Client: How does a nanobody grip a helical surface whose hydrophobic side chains are interspersed with charges of both signs? My target is a DUF7683 domain-containing protein from Pseudomonas.

Target sequence: MKHVIEVFDRQTEDLLLTVDVPASRRKALRALMNWQQPDDEFDGHDLSSEQVKVLEDWTGKSLLGANNVVQLVCTE

Starting nanobody: EVQLVESGGGLVQAGGSLRLSCAASGFTSDNILFTWYRQAPGKEREWVAAIYGSDDTDYADSVKGRFTISRDNSKNTVYLQMNSLKPEDTAVYYCNVVEILSRNDVYNYWGQGTQVTVSS

The two are predicted to dock like this:
């Protein structure tokens, strides 16, 4: 199971960037997402700015931006 | 109010050991993520070690096998045991706590840091 952060341009919907979430961070990711159902981790999720800021710390990548839409997806 | 207090930093010779502590208080959620970061002069802050729960630990490659993160659940205190210290470990070490109440209520707290200096 693998989670990927996808950054899109808000207006064009172009995919600008993908960043992997380290597999070792899976339990931390579950906590950050506050998933309540077993199947939540398999769905795609829009990320809040608060969640994105934490993920920037984990990955060392710049993700947040005024024109960015940031999503978390599961790639099996 | 949430408080983070780091302690245990100091001056040590290469090959030595130090134990850092991060005492955390004032949280209203049991969904708390602990991470140690460090920042050397002129460098970006980097994560070092993290713990979620009692046994979900992770380490940066540069410290694996030398550093151990642990947690005292009764005191909500996290420790970083640093062994076989090298001069390149010299940095200010920061305790970071992420408290998650919901997807829109994620709170990120940082301590003021504790200096670790490793002399050759």
């Amino acid at each position: 199971m693998k989670h990927v952060i996808e950054v899109f341009d808000r207006q064009t919907e172009d995919l600008l960037l993908t960043v992997d979430v380290p597999a070792s961070r899976r339990k931390a990711l579950r906590a950050l997402m506050n998933w309540q159902q077993p199947d939540d981790e398999f769905d795609g999720h829009d990320l809040s700015s608060e969640q994105v800021k934490v993920l920037e710390d984990w990955t060392g990548k710049s993700l947040l931006g005024a024109n960015n839409v940031v999503q978390l997806v599961c790639t099996e | 109010e949430v408080q983070l207090v780091e302690s245990g930093g100091g001056l040590v010779q290469a090959g030595g050991s130090l134990r850092l502590s991060c005492a955390a208080s004032g949280f209203t959620s049991d969904n708390i993520l602990f991470t140690w970061y460090r920042q050397a002069p002129g460098k970006e802050r980097e994560w070092v070690a993290a713990i979620y729960g009692s046994d979900d630990t992770d380490y940066a490659d540069s410290v694996k096998g030398r550093f151990t993160i642990s947690r005292d659940n009764s005191k909500n205190t996290v420790y970083l045991q640093m062994n076989s210290l090298k001069p390149e470990d010299t940095a200010v070490y920061y305790c970071n706590v992420v408290e998650i109440l919901s997807r829109n209520d994620v709170y990120n707290y940082w301590g003021q840091g504790t200096q670790v200096t490793v002399s050759s």

Consultant: It has to cover the nonpolar patches without stranding the charges. All structures and binding effects here are model predictions, and experiments might disagree. Numbering runs sequentially along each chain, without an antibody scheme. Mutations are always in the binder, and each mutant is compared with the working design, the best so far.

Client: Take N31I/D56V/D58S. In CDR1, Asn31 rests on target Ala31. In CDR2, Asp56 meets target Lys27 and Asp58 hydrogen-bonds to target Ser24.

Consultant: Predicted binding is sharply reduced, with no reliable pose. Removing two acids beside a basic patch may be costly, but the three mutations cannot be separated.

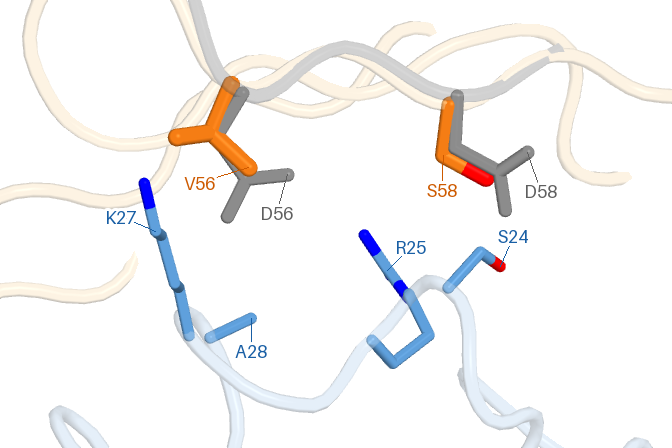
D56V and D58S near target Ser24, Arg25, Lys27 and Ala28, with old side chains gray, new ones orange and target residues blue. Only one of the repeated predictions is pictured each time, with dashes for its possible hydrogen bonds; a bond that most other predictions lack is treated as absent in the text.

Client: What about A50L/I100Y/L101F? CDR2's Ala50 grazes target Arg25. In CDR3, Ile100 lies against target Ala31 and Leu32, while Leu101 brushes target Asn34.

Consultant: Predicted binding is reduced, and the placement becomes uncertain. All three side chains grow, so crowding is plausible.

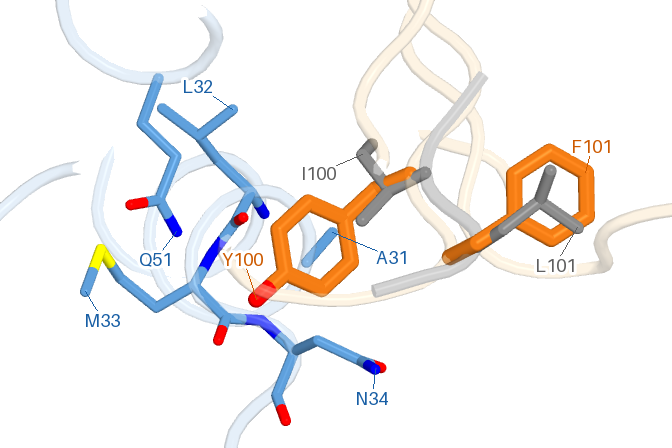
I100Y and L101F overlaid on the earlier pose, near target Ala31, Leu32 and Asn34.

Client: And N104R? This CDR3 asparagine hardly reaches target Ser48.

Consultant: Predicted binding is essentially unchanged. Arginine only skims target Ser48 and Glu50, forming no salt bridge. Elsewhere, binder Thr35 and Trp47 gain contacts and Val106 loses one, without net benefit.

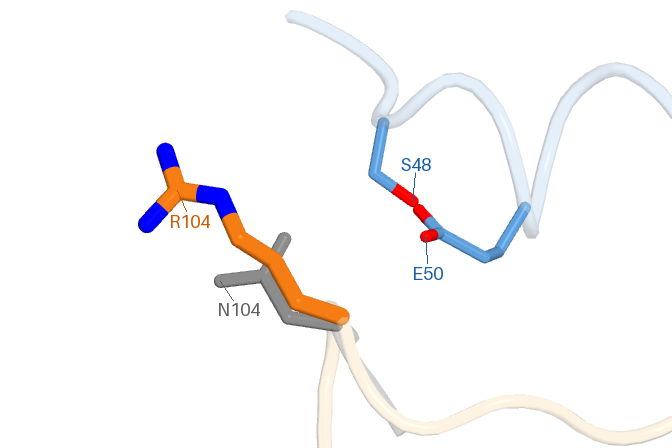
N104R beside target Ser48 and Glu50.

Client: How does D58F fare, replacing the aspartate bonded to target Ser24?

Consultant: It reduces predicted binding and leaves no dependable pose. Phenylalanine offers neither a hydrogen-bond acceptor nor a negative charge, which this polar, basic corner probably prefers.

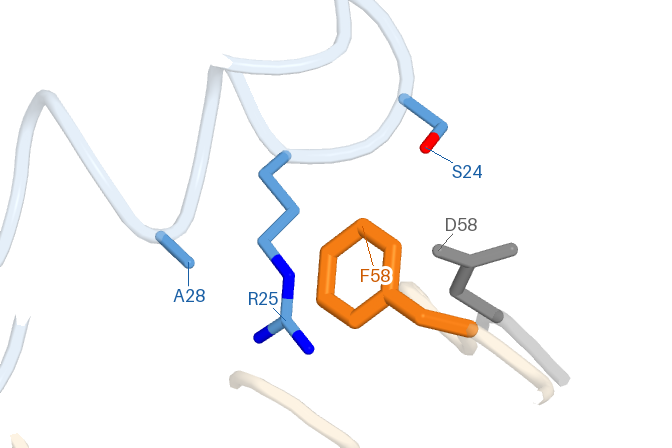
D58F near target Ser24, Arg25 and Ala28.

Client: Asp55 in CDR2 has no steady target contact. What does D55N do?

Consultant: It leaves predicted binding about the same. Asparagine also stays clear of the target, so this charge seems dispensable.

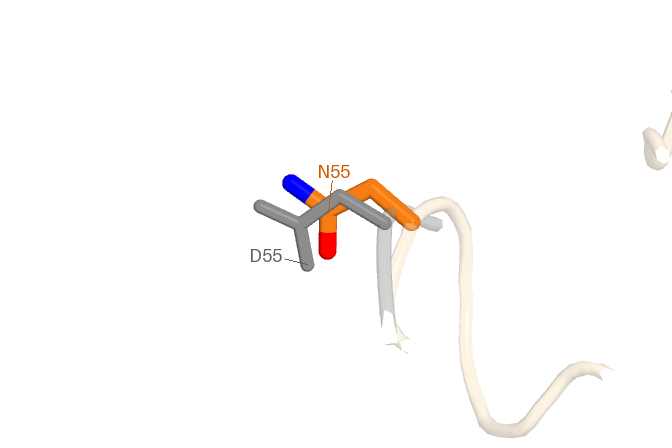
D55N, with no target residue close enough to show.

Client: And D55P, at the same position?

Consultant: Again, predicted binding is practically unchanged. Proline makes no lasting contact either, and the loop apparently tolerates its restricted backbone.

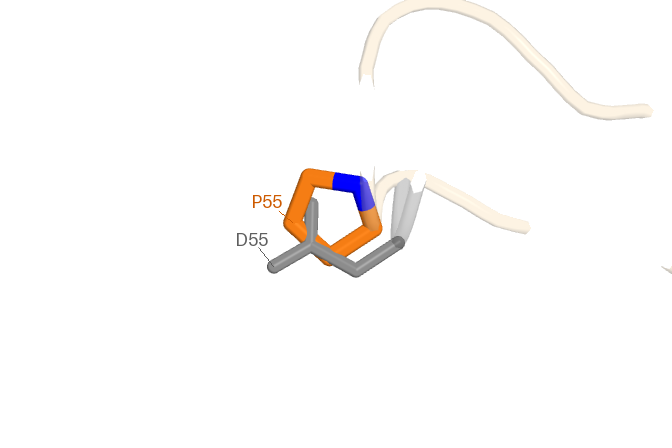
D55P, with no target residue nearby.

Client: Consider L33M/Y52R/I100L. CDR1's Leu33 touches target Ala28 and Trp58, CDR2's Tyr52 touches target Lys27 and Ala31, and Ile100 covers target Ala31 and Leu32.

Consultant: Predicted binding is roughly unchanged, but the nanobody docks differently. Met33 and Leu100 now meet target Phe42 and other residues. Arg52 forms a salt bridge with target Glu41 while approaching the like charges of target Arg26 and Arg30. This says little about the original site, and the starting sequence remains the working design.

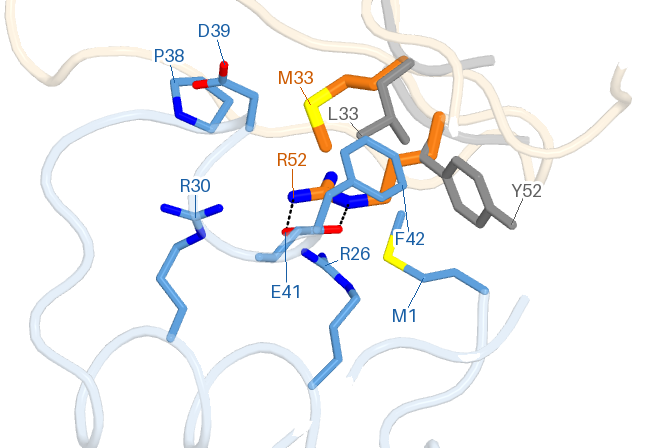
L33M and Y52R in the new pose, near target Arg26, Arg30, Glu41 and Phe42.

Client: What of L33F alone, changing the leucine on target Ala28 and Trp58?

Consultant: Predicted binding is improved, making this the working design. Phenylalanine keeps both partners and adds target Ala31, probably filling the nonpolar patch more fully. Binder Tyr37 and Trp47 gain hydrogen bonds to target Arg25 and Ser24 respectively, although Ile100 loses its packing.

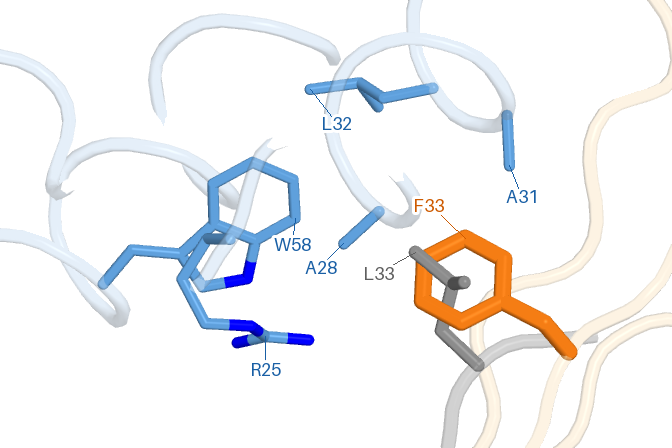
L33F beside target Ala28, Ala31 and Trp58.

Client: On that background, Asp58 rests against target Lys27. What happens with D58E?

Consultant: Predicted binding is reduced. Yet glutamate forms a salt bridge with target Arg25 and hydrogen-bonds to the target backbone at Arg26, Lys27 and Ala28. Binder Ile100 regains its packing, while Tyr37 and Trp47 lose those hydrogen bonds. The contacts alone do not explain the decline.

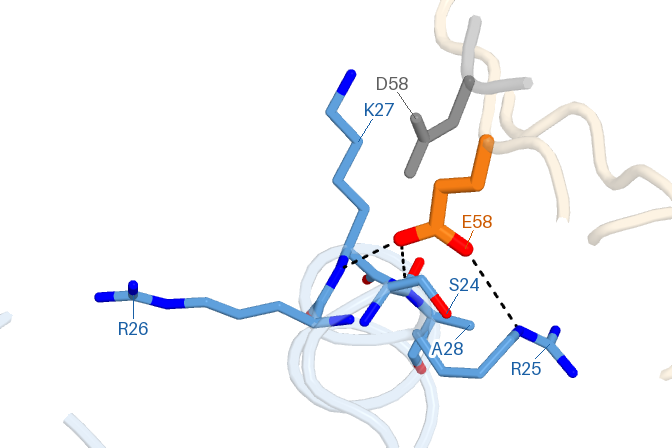
D58E beside target Ser24 through Ala28.

Client: And D58N, at that same aspartate?

Consultant: Here predicted binding is greatly reduced, and no convincing pose emerges. Asparagine is nearly the same size but neutral, suggesting that charge matters beside target Arg25 and Lys27.

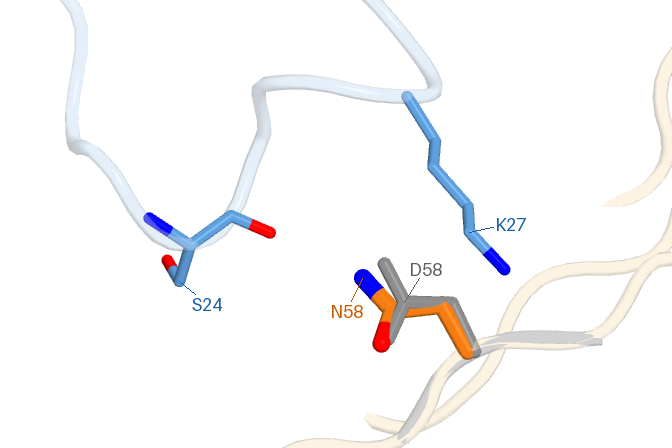
D58N overlaid on the earlier pose, near target Ser24 and Lys27.

Client: How about Y52Q/D56Y/R103V? Tyr52 contacts target Lys27, Ala28 and Ala31, and Asp56 forms a salt bridge with that lysine. CDR3's Arg103 hydrogen-bonds with target Asp46 and Ser48.

Consultant: The trio severely reduces predicted binding, leaving the pose unresolved. Lost aromatic packing or the lost salt bridge could contribute, but no mutation is isolated.

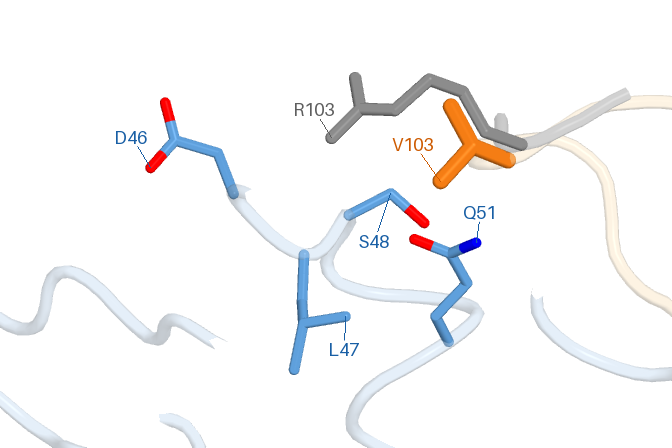
R103V overlaid on the earlier pose, near target Asp46, Ser48 and Gln51.

Client: Val98 in CDR3 sits against target Val54. What does V98S do?

Consultant: Predicted binding is strongly reduced, without a trustworthy pose. A small hydroxyl side chain probably cannot replace that hydrophobic contact between valines.

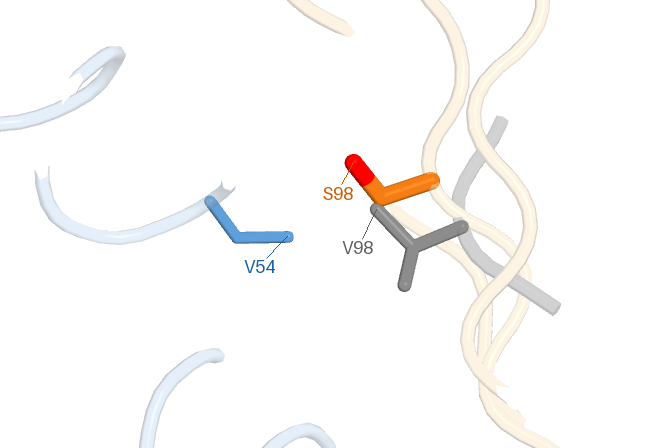
V98S beside target Val54.

Client: Take I32L/F33L/D58E. CDR1's Ile32 has no stable target contact, Phe33 covers target Ala28, Ala31 and Trp58, and Asp58 touches target Lys27.

Consultant: Together they improve predicted binding and become the working design. Binder Leu32 stays off the target, and Leu33 keeps only target Ala28. Glu58 again pairs with target Arg25 and bonds to the backbone of Arg26 through Ala28, while binder Ile100 covers target Ala31, Leu32 and Asn34. Since D58E alone reduces predicted binding, its value seems to depend on the CDR1 changes, whose separate roles are unknown.

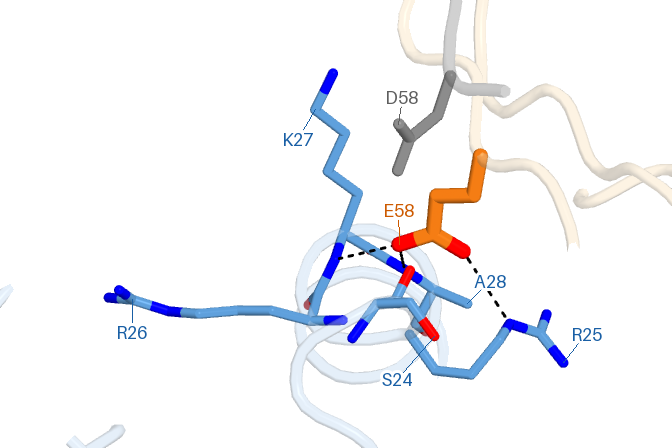
D58E with target Arg25, Arg26, Lys27 and Ala28.

Client: What about Y52R/I100Y/R103K? Tyr52 lies on target Ala31, Ile100 has the three partners you just named, and the backbone of Arg103 bonds to target Gln51.

Consultant: Predicted binding is heavily reduced, with no settled pose. Arginine near the basic helix or a bulky tyrosine at 100 might be responsible. Both mutants containing I100Y fare worse, though each carries other mutations.

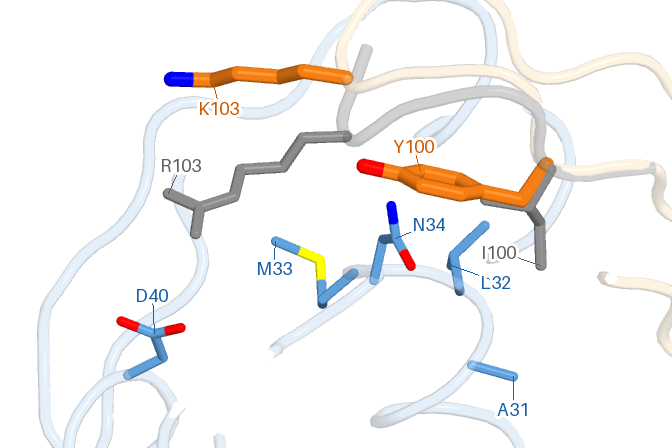
I100Y and R103K overlaid on the earlier pose, near target Ala31, Leu32 and Asn34.

Client: And R103W alone, at the residue whose backbone bonds to target Gln51?

Consultant: That reduces predicted binding. Tryptophan lies against target Ser48 and Gln51, and its backbone bond moves to Ser48. The large ring may suit this polar edge poorly, though the contacts give no clear reason.

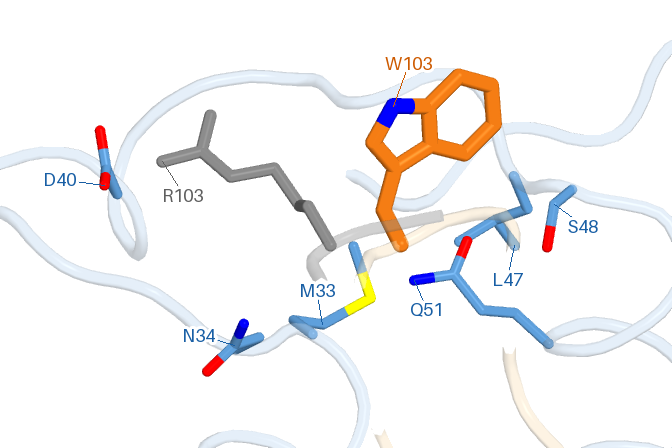
R103W near target Ser48 and Gln51.

Client: Consider T57I/I100S/R103P. The backbone of CDR2's Thr57 bonds to target Lys27, and Ile100 and Arg103 have the contacts already described.

Consultant: The net effect on predicted binding is negligible. Ile57 only grazes target Lys27. Ser100 covers less but hydrogen-bonds to the backbone of target Leu32, and the backbones of binder Pro103 and Leu101 bond to target Ser48 and Asn34 respectively. Gains and losses may cancel.

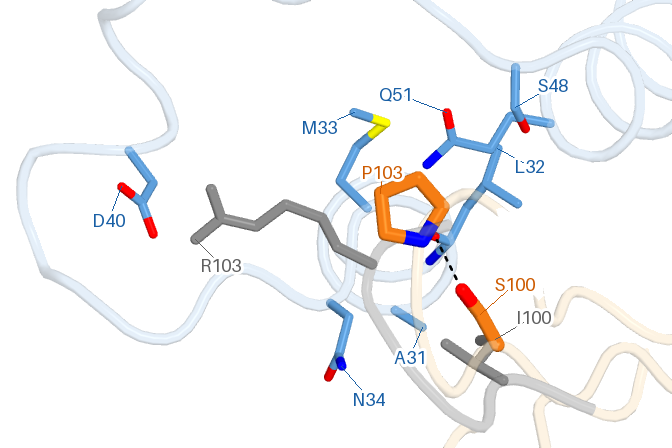
I100S and R103P near target Leu32, Asn34 and Ser48.

Client: What does R103P do by itself to the residue bonded to target Gln51?

Consultant: It improves predicted binding and joins the working design. Proline nestles against target Asn34, and its backbone bonds to target Ser48. Tryptophan makes that bond too, so proline's compact shape or stiffening of CDR3 is the likelier explanation. By inference, T57I and I100S together offset this benefit.

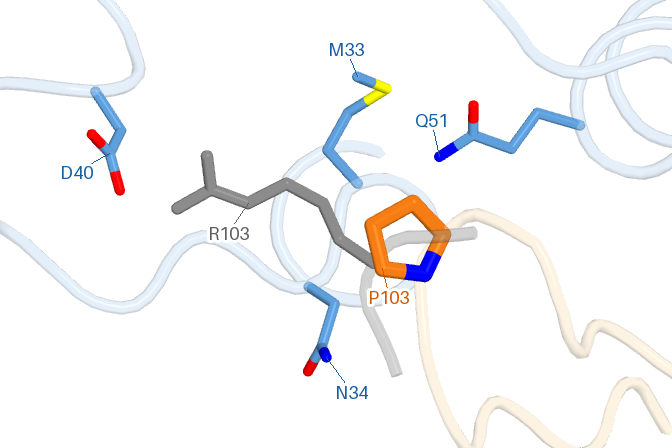
R103P near target Met33, Asn34 and Gln51.

Client: And N104R on this background, where Asn104 skims target Ser48 and Glu50?

Consultant: Predicted binding is effectively unchanged, so the mutation is not kept. Arginine touches both just as lightly, probably too peripheral to pair with the glutamate.

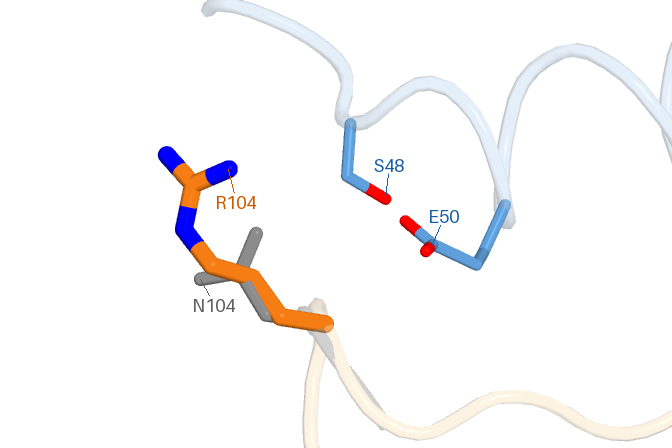
N104R near target Ser48 and Glu50.

Client: Which design is best overall?

Consultant: The one carrying I32L/D58E/R103P, with Leu33 restored. Its predicted binding is greatly improved over the start, and its modelled interface is confident.

Final sequence: EVQLVESGGGLVQAGGSLRLSCAASGFTSDNLLFTWYRQAPGKEREWVAAIYGSDDTEYADSVKGRFTISRDNSKNTVYLQMNSLKPEDTAVYYCNVVEILSPNDVYNYWGQGTQVTVSS

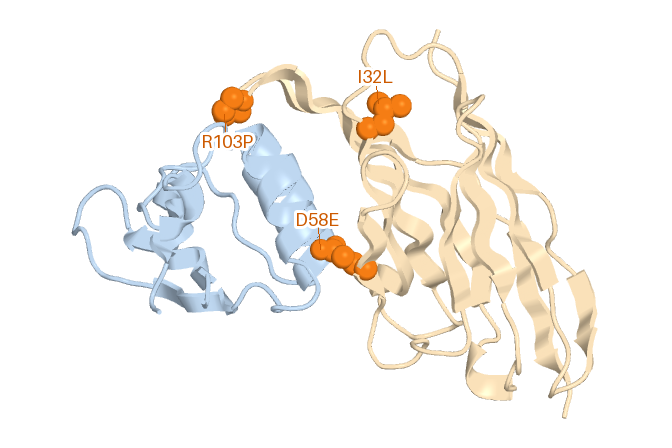
The final complex, with the target pale blue, the binder pale orange and side chains differing from the start as orange spheres.

Client: So what does this target want from a binder?

Consultant: The predictions favor an acid at binder position 58, facing target Arg25 and the backbone just beyond it. Glutamate serves best alongside leucines at binder 32 and 33, whereas aspartate does better alongside Ile32 and Phe33. They also favor hydrophobic Val98 against target Val54, and compact Pro103 beside target Asn34.

The modelled interface further rests on nonpolar cover from binder Leu33, Tyr52 and Ile100 over target Ala28, Ala31 and Leu32. Binder Asp56 meets target Lys27, and Trp47 lies on target Ser24 and Arg25, while Tyr37, Asn108 and Trp110 surround target Asp57. Binder positions 55 and 104 appear tolerant.

The predictions argue against neutral residues at 58, serine at 98, tryptophan at 103 and, less certainly, tyrosine at 100 or losing Asp56.